The target was the hydrogenase maturation factor HypA from Eubacteriales.

Target sequence: MHEVSIMESTMNIISEKARENDLKVISKITIKIGELSGVMPDALTFAFNSLSRGTIAEGAEFLIERVDATAMCDECGIIFEIDHFNKLCPKCNKFSANILSGYELYVNTIEGE

Starting nanobody, numbered sequentially rather than by an antibody scheme: QVQLQESGGGLVQAGSSLRLACAATGSISSFDSIGWYRQAPGKQRGMVAIILISGRTGYADSVKGRFTISRDNAKNTVYLQMNSLKPEDTATYYCHAAKGGLGGIIGERYDYWGQGTQVTVSS

This is the structural model for those sequences.
Amino acid sequence: MHEVSIMESTMNIISEKARENDLKVISKITIKIGELSGVMPDALTFAFNSLSRGTIAEGAEFLIERVDATAMCDECGIIFEIDHFNKLCPKCNKFSANILSGYELYVNTIEGE
Amino acid sequence: QVQLQESGGGLVQAGSSLRLACAATGSISSFDSIGWYRQAPGKQRGMVAIILISGRTGYADSVKGRFTISRDNAKNTVYLQMNSLKPEDTATYYCHAAKGGLGGIIGERYDYWGQGTQVTVSS
């Protein structure tokens, strides 16, 4: 399962960050996931609950924050919102926009003591 | 450790110009993007202008044609030239730089923010 593999990598990042900051217990984790990433939040949360057992992250609040998708037009240079279905510049009606946000996938913060 | 310092803000009359500068202590050529955001009282912080590592620039529709972002890699500085200023441009302007956290593999992201510089445009 794609989300389980993502969570395996996430647990490694969390463990390293906890070690670097001398955290003995993790109480809260925030993940940033872009609208275009294709990651299913419920599946990721399920994977966290399973893989965190027996670790310093067991029982931590696990939060997923969505990042809205935006693009920049190659022709006119405006920044505009996009989604899975519509990526055309509203002024130029052309596809070839650079994606500025929407593919995020990263550990934003961890909290603990 | 990267630090970003904004300068060039002030109080001006509508129709005036200002040039903001954002000086960095690290190399700005290593970031995926550097740009300017602004926040007026009671509003969310919003993107104003961005320059990508490729050199491409983008602007919020409300400032397109009036504002120009540019960079000087030798001076580790990014500029925002603001022409034809309007009262609606009144805000704290923040420099932002970002690296990482994109793609199909979960990773780490580095976001750096300046402390902000106030721009006030009177009618």
């Amino acid at each position: 399962m794609h989300e389980v593999s993502i969570m395996e990598s996430t647990m490694n990042i969390i463990s390293e960050k906890a070690r670097e900051n001398d955290l003995k217990v993790i109480s809260k984790i925030t993940i940033k996931i872009g609208e275009l990433s294709g990651v299913m939040p419920d599946a990721l949360t399920f994977a966290f609950n399973s893989l965190s057992r027996g670790t310093i992250a067991e029982g931590a609040e696990f939060l997923i924050e969505r990042v809205d998708a935006t693009a920049m037009c190659d022709e006119c240079g405006i920044i505009f919102e996009i989604d899975h279905f519509n990526k055309l510049c509203p002024k130029c009606n052309k596809f070839s926009a650079n994606i500025l946000s929407g593919y995020e996938l990263y550990v934003n913060t961890i909290e603990g003591e | 450790q990267v630090q970003l310092q904004e300068s060039g803000g002030g109080l001006v009359q509508a129709g005036s110009s200002l040039r903001l500068a954002c000086a960095a202590t690290g190399s700005i050529s290593s970031f995926d993007s550097i740009g300017w955001y602004r926040q007026a009282p009671g509003k969310q912080r919003g993107m104003v202008a961005i320059i990508l590592i490729s050199g491409r620039t983008g602007y919020a529709d409300s400032v397109k044609g009036r504002f120009t972002i540019s960079r000087d890699n030798a001076k580790n500085t990014v500029y925002l030239q603001m022409n034809s200023l309007k009262p609606e441009d009144t805000a704290t302007y923040y420099c932002h730089a970002a690296k990482g956290g994109l793609g199909g593999i979960i990773g780490e992201r580095y976001d750096y923010w300046g402390q902000g510089t106030q721009v006030t445009v009177s009618s």

All structures were predicted, and changes in binding were judged by a computed interface score, not by experiment.

The first variant carried Y110→I and D111→E in the binder's CDR3 and was superior by the score. Position 110 made no steady contact before or after, and either acid at 111 only grazed target Y106, so the contacts did not explain the gain. Both substitutions were kept.

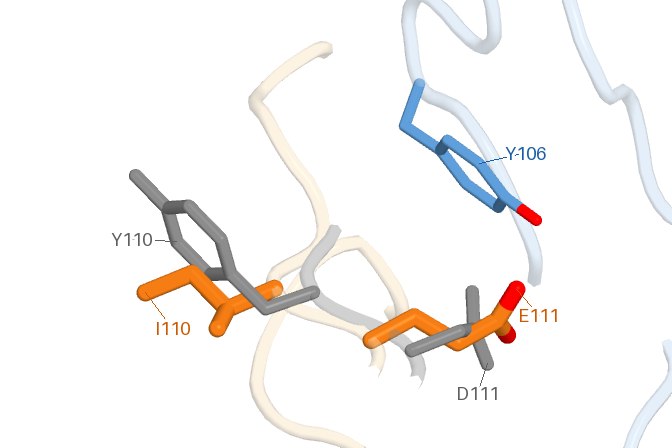
Y110→I and D111→E beside target Y106, with old side chains gray, new ones orange and target residues blue. In every panel, a dashed line is a polar contact in that particular model; some don't hold up in repeat predictions, and the text doesn't count them.

With G101→Y and I105→N in CDR3, the modelled interaction got weaker, and both were discarded. Binder G101 had formed a backbone hydrogen bond with target L105, which binder I105 lightly touched. The variant could not be placed reliably on the target, leaving the cause uncertain.

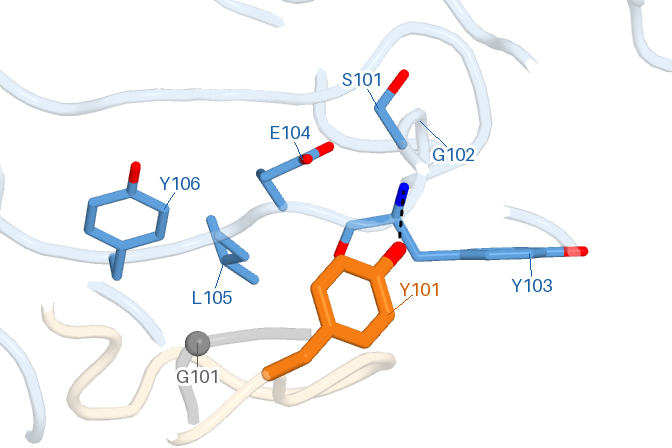
G101→Y beside target residues S101 to Y106.

Together, S33→N in CDR1, T57→K in CDR2 and A98→K in CDR3 were expected to help. Whereas binder A98 had no steady partner, K98 formed a salt bridge with target E104 and a hydrogen bond to the backbone of target L100. Binder N33 and K57 made only glancing contacts, so the reach and positive charge of K98 offered a plausible, though unisolated, explanation. Elsewhere, binder I106 packed more extensively, while binder L52, G101 and L102 lost contacts. All three substitutions were carried forward.

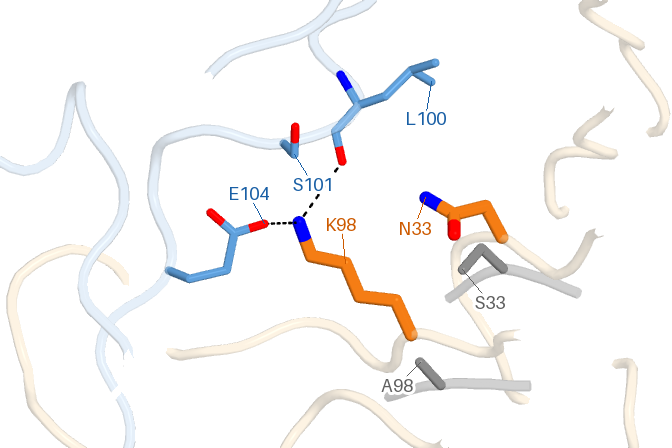
A98→K and S33→N with target L100, S101 and E104.

The variant with Y59→S in CDR2 and I105→V and E111→M in CDR3 scored as far inferior to the best design so far and was dropped. Contacts at 59 and 105 were unchanged. Methionine at 111 removed a like-charge pairing with target E104 but gave up the glutamate's hydrogen bond to target Y106. That loss may have mattered, as may a broken salt bridge between binder E108 and target K17.

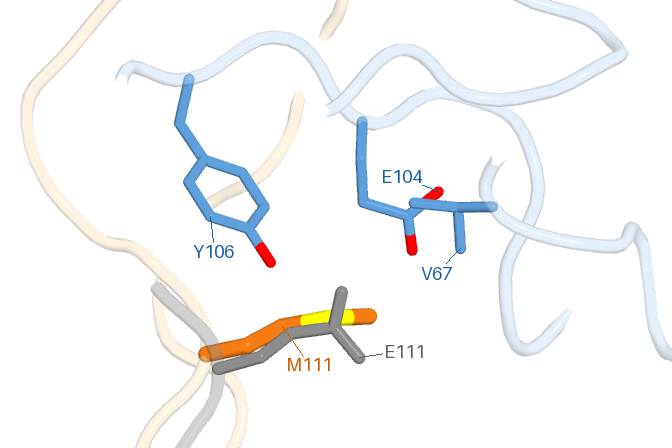
E111→M with target V67, E104 and Y106.

Alone, G107→T in CDR3 strengthened the modelled interaction and was retained. The backbone hydrogen bonds to target L105 and V107 persisted, and neighboring binder I106 gained packing against target I13. Threonine favors an extended backbone and may have steadied this segment along the target strand better than flexible glycine.

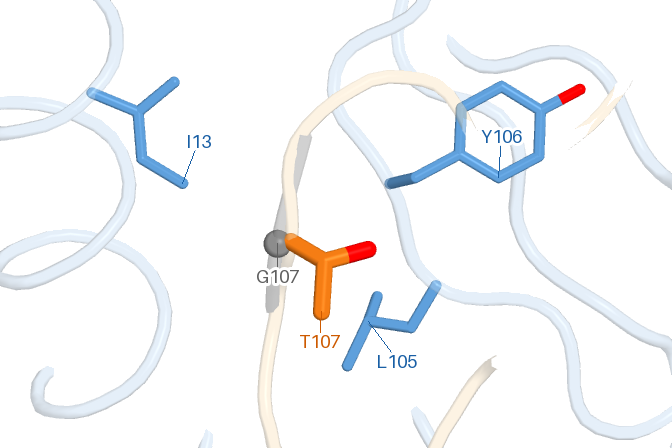
G107→T with target I13, L105 and Y106.

Pairing G104→S with T107→G in CDR3 was expected to hurt. Binder S104 added only a faint contact with target I6, while binder I106 lost its packing against target I13. This mirrored the preceding result and suggested that removing threonine was responsible. Neither substitution was kept.

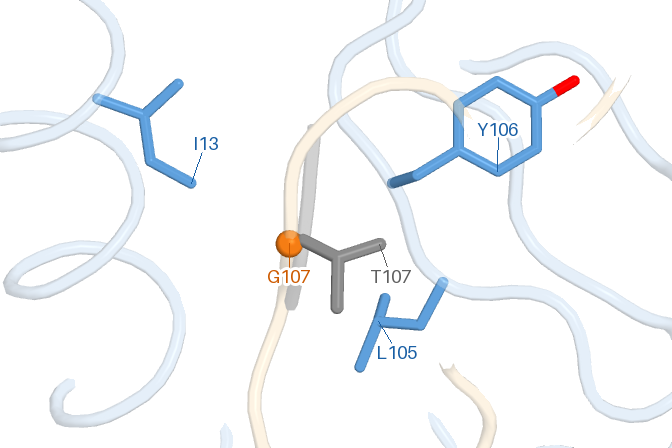
T107→G with target I13, L105 and Y106.

The single CDR3 substitution I110→F made the modelled interaction much weaker and was rejected. By this stage binder I110 rested against target Y106. Phenylalanine kept that contact and also reached target E104, while binder E111 gained a salt bridge with target K32. These apparently favorable changes did not account for the decline.

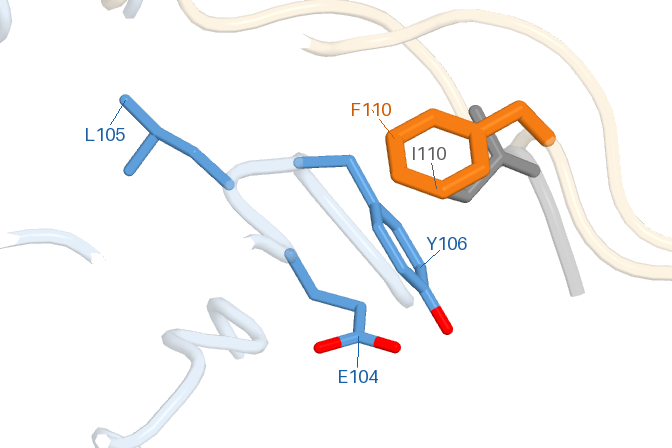
I110→F with target E104, L105 and Y106.

In CDR2, R56→G gave a variant that was inferior by the score. The arginine had lain against target M72 and formed a salt bridge with target D74. Glycine, lacking a side chain, did neither, and binder M47 also lost its packing against target L100. These losses probably explained the result, and arginine stayed.

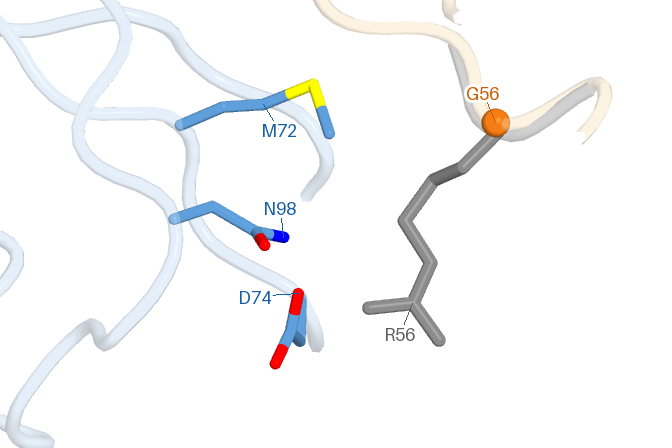
R56→G with target M72, D74 and N98.

The CDR3 substitutions K98→V, I105→S and T107→G were expected to hurt greatly and were not adopted. No reliable arrangement of the complex emerged. Valine could not replace lysine's salt bridge with target E104, and glycine at 107 had already compared poorly with threonine, but the individual effects could not be separated.

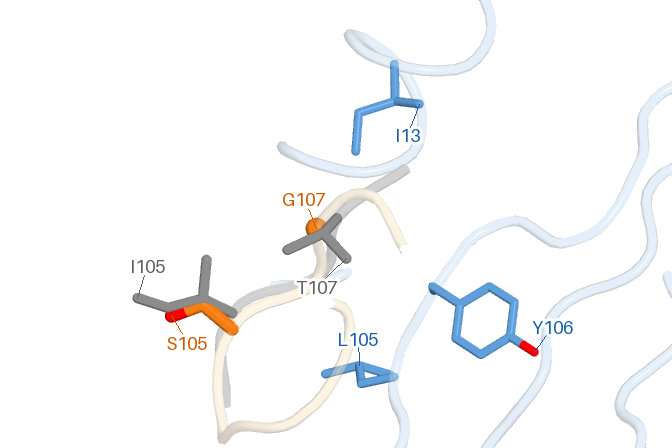
T107→G and I105→S with target I13, L105 and Y106.

When CDR3 received K98→Q, T107→R and R109→G, the modelled interaction became far weaker. Binder R107 preserved the backbone pairing, but neutral Q98 lost the bonds to target E104 and L100. Binder R109 had packed against target Y106 and hydrogen-bonded to target V107 and N108, whereas glycine merely brushed that strand. Losing both anchors was the likely cost, and the variant was set aside.

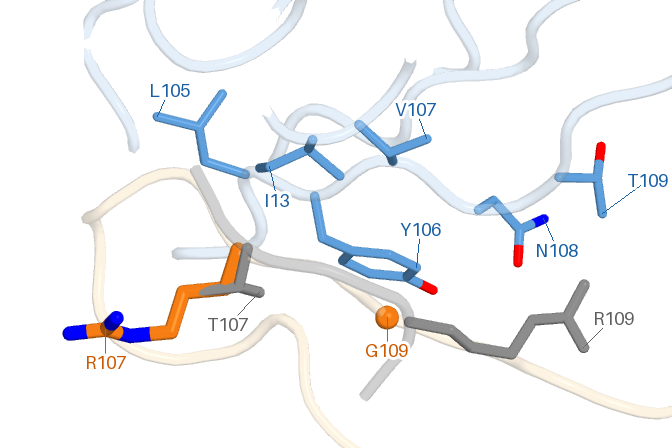
T107→R and R109→G with target I13 and L105 to T109.

Combining K98→A and I110→Y, both starting residues of CDR3, proved far inferior by the score. Neither made a steady contact, so their links to target L100, E104 and Y106 disappeared, as did the backbone bond from binder T107 to target V107. Earlier contacts of binder L52, G101 and L102 returned but evidently did not compensate. The best design so far stood.

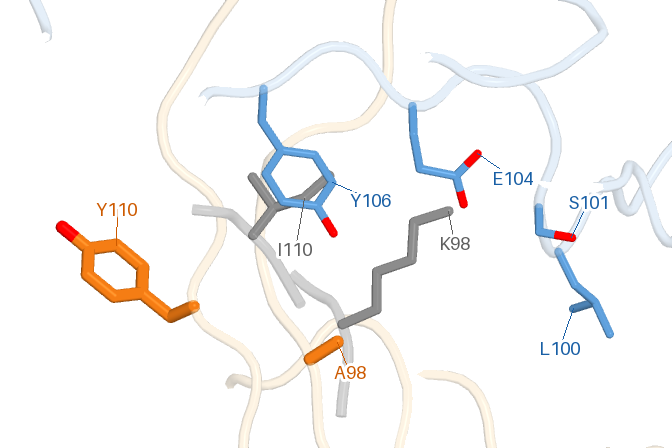
K98→A and I110→Y with target L100, S101, E104 and Y106.

A variant bearing I50→V in CDR2 and E108→R in CDR3 was superior by the score and became the best design so far. Valine packed against target I79 and L100, as isoleucine had. The charge reversal at 108 exchanged a salt bridge with target K17 for bridges with target E16 and E20. Arginine seemed to suit this acidic patch of helix, although its effect was not isolated.

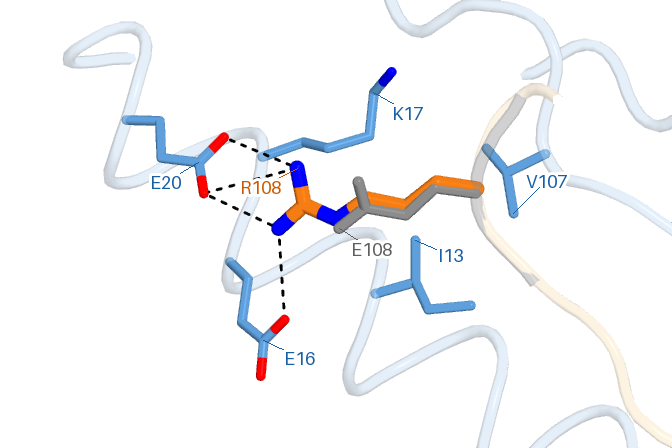
E108→R with target E16, K17 and E20.

Introducing I106→A, R109→K and I110→M into CDR3 weakened the modelled interaction. Binder I106 had nestled between target helix residues I6, S9, T10 and I13 and target strand residues I31, L105, Y106 and V107. Alanine, presumably too small for this largely hydrophobic site, made only a backbone bond to target L105. Hydrogen bonds from binder positions 107 and 109 also vanished. Added packing by binder M110 and I105 apparently fell short, and the variant was discarded.

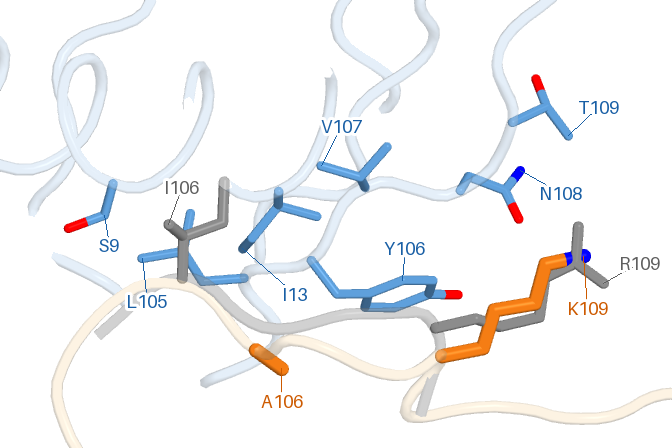
I106→A and R109→K with target S9, I13 and L105 to T109.

Taken together, R56→I in CDR2 and R108→E and E111→D in CDR3 were expected to hurt substantially, and none was kept. Position 56 still packed against target M72. Binder E108 returned to target K17, abandoning the acidic pair, while the shorter D111 held its hydrogen bond to target Y106 but lost its packing there. Either loss could have contributed.

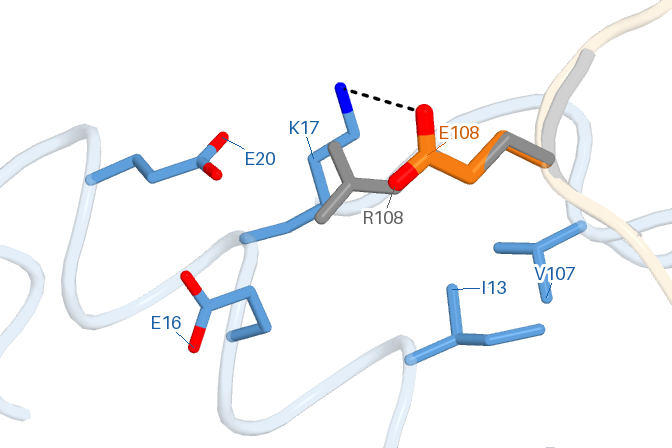
R108→E with target E16, K17 and E20.

The CDR3 combination I105→S, T107→G and E111→D was far inferior by the score and was rejected. Contacts at 105 and 107 did not change, but binder D111 again failed to pack against target Y106. A shorter acid and a more flexible backbone at 107 may have compounded each other.

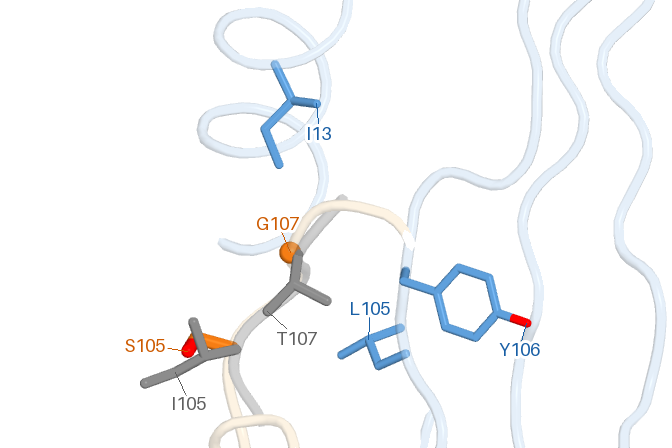
T107→G and I105→S near target I13, L105 and Y106.

With Y59→F in CDR2 and L102→G and I105→V in CDR3, the modelled interaction grew stronger, and all three were kept. Binder F59 maintained the backbone bonds to target G77 and I79, which needed no tyrosine hydroxyl. Binder G102 grazed target Y103 where leucine had made no steady contact, and binder V105 still only skimmed target L105. The contacts offered no clear reason for the gain.

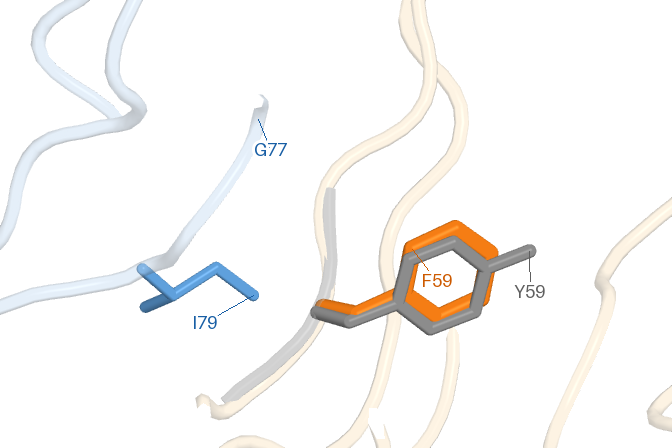
Y59→F with target G77 and I79.

This variant was the best overall, far superior to the start by the score, with a confidently predicted interface.

Final sequence: QVQLQESGGGLVQAGSSLRLACAATGSISSFDNIGWYRQAPGKQRGMVAVILISGRKGFADSVKGRFTISRDNAKNTVYLQMNSLKPEDTATYYCHAKKGGGGGVITRRIEYWGQGTQVTVSS

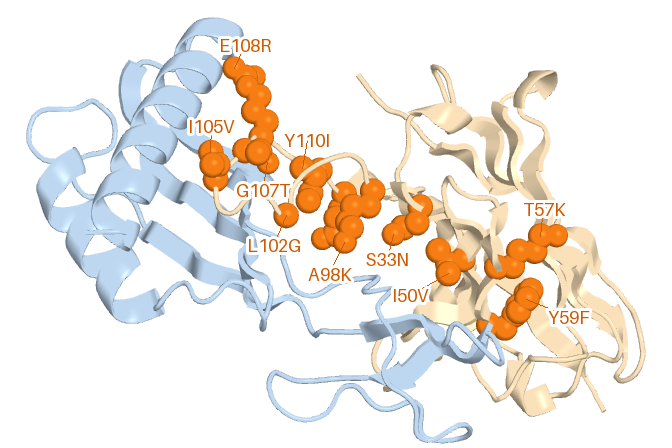
The final complex, with the target pale blue, the binder pale orange and side chains that differ from the start as orange spheres.

The predictions favored a binder whose CDR3 paired with the target strand from L105 to N108. Along it, they favored a bulky aliphatic side chain at binder position 106 to fill the space between helix and strands, threonine at 107 to support the extended backbone, and arginine at 109 for hydrogen bonding. Binder I110 and the long acid E111 packed against target Y106. Long, positive side chains met the target's acids, with binder K98 at target E104 and binder R108 at target E16 and E20. Most of these preferences were inferred from combined substitutions.

A second patch joined the backbone of binder position 59 to target G77 and I79. Around it, the hydrophobic binder residues M47, V50 and L52 covered target I79, L100 and M72, while binder R56, D61 and K64 made polar contacts with target loops. The predictions argued most directly against glycine at binder positions 56 and 107 and phenylalanine at 110. They also disfavored combinations that removed the charge at 98, shrank 106, or replaced binder R109 or E111.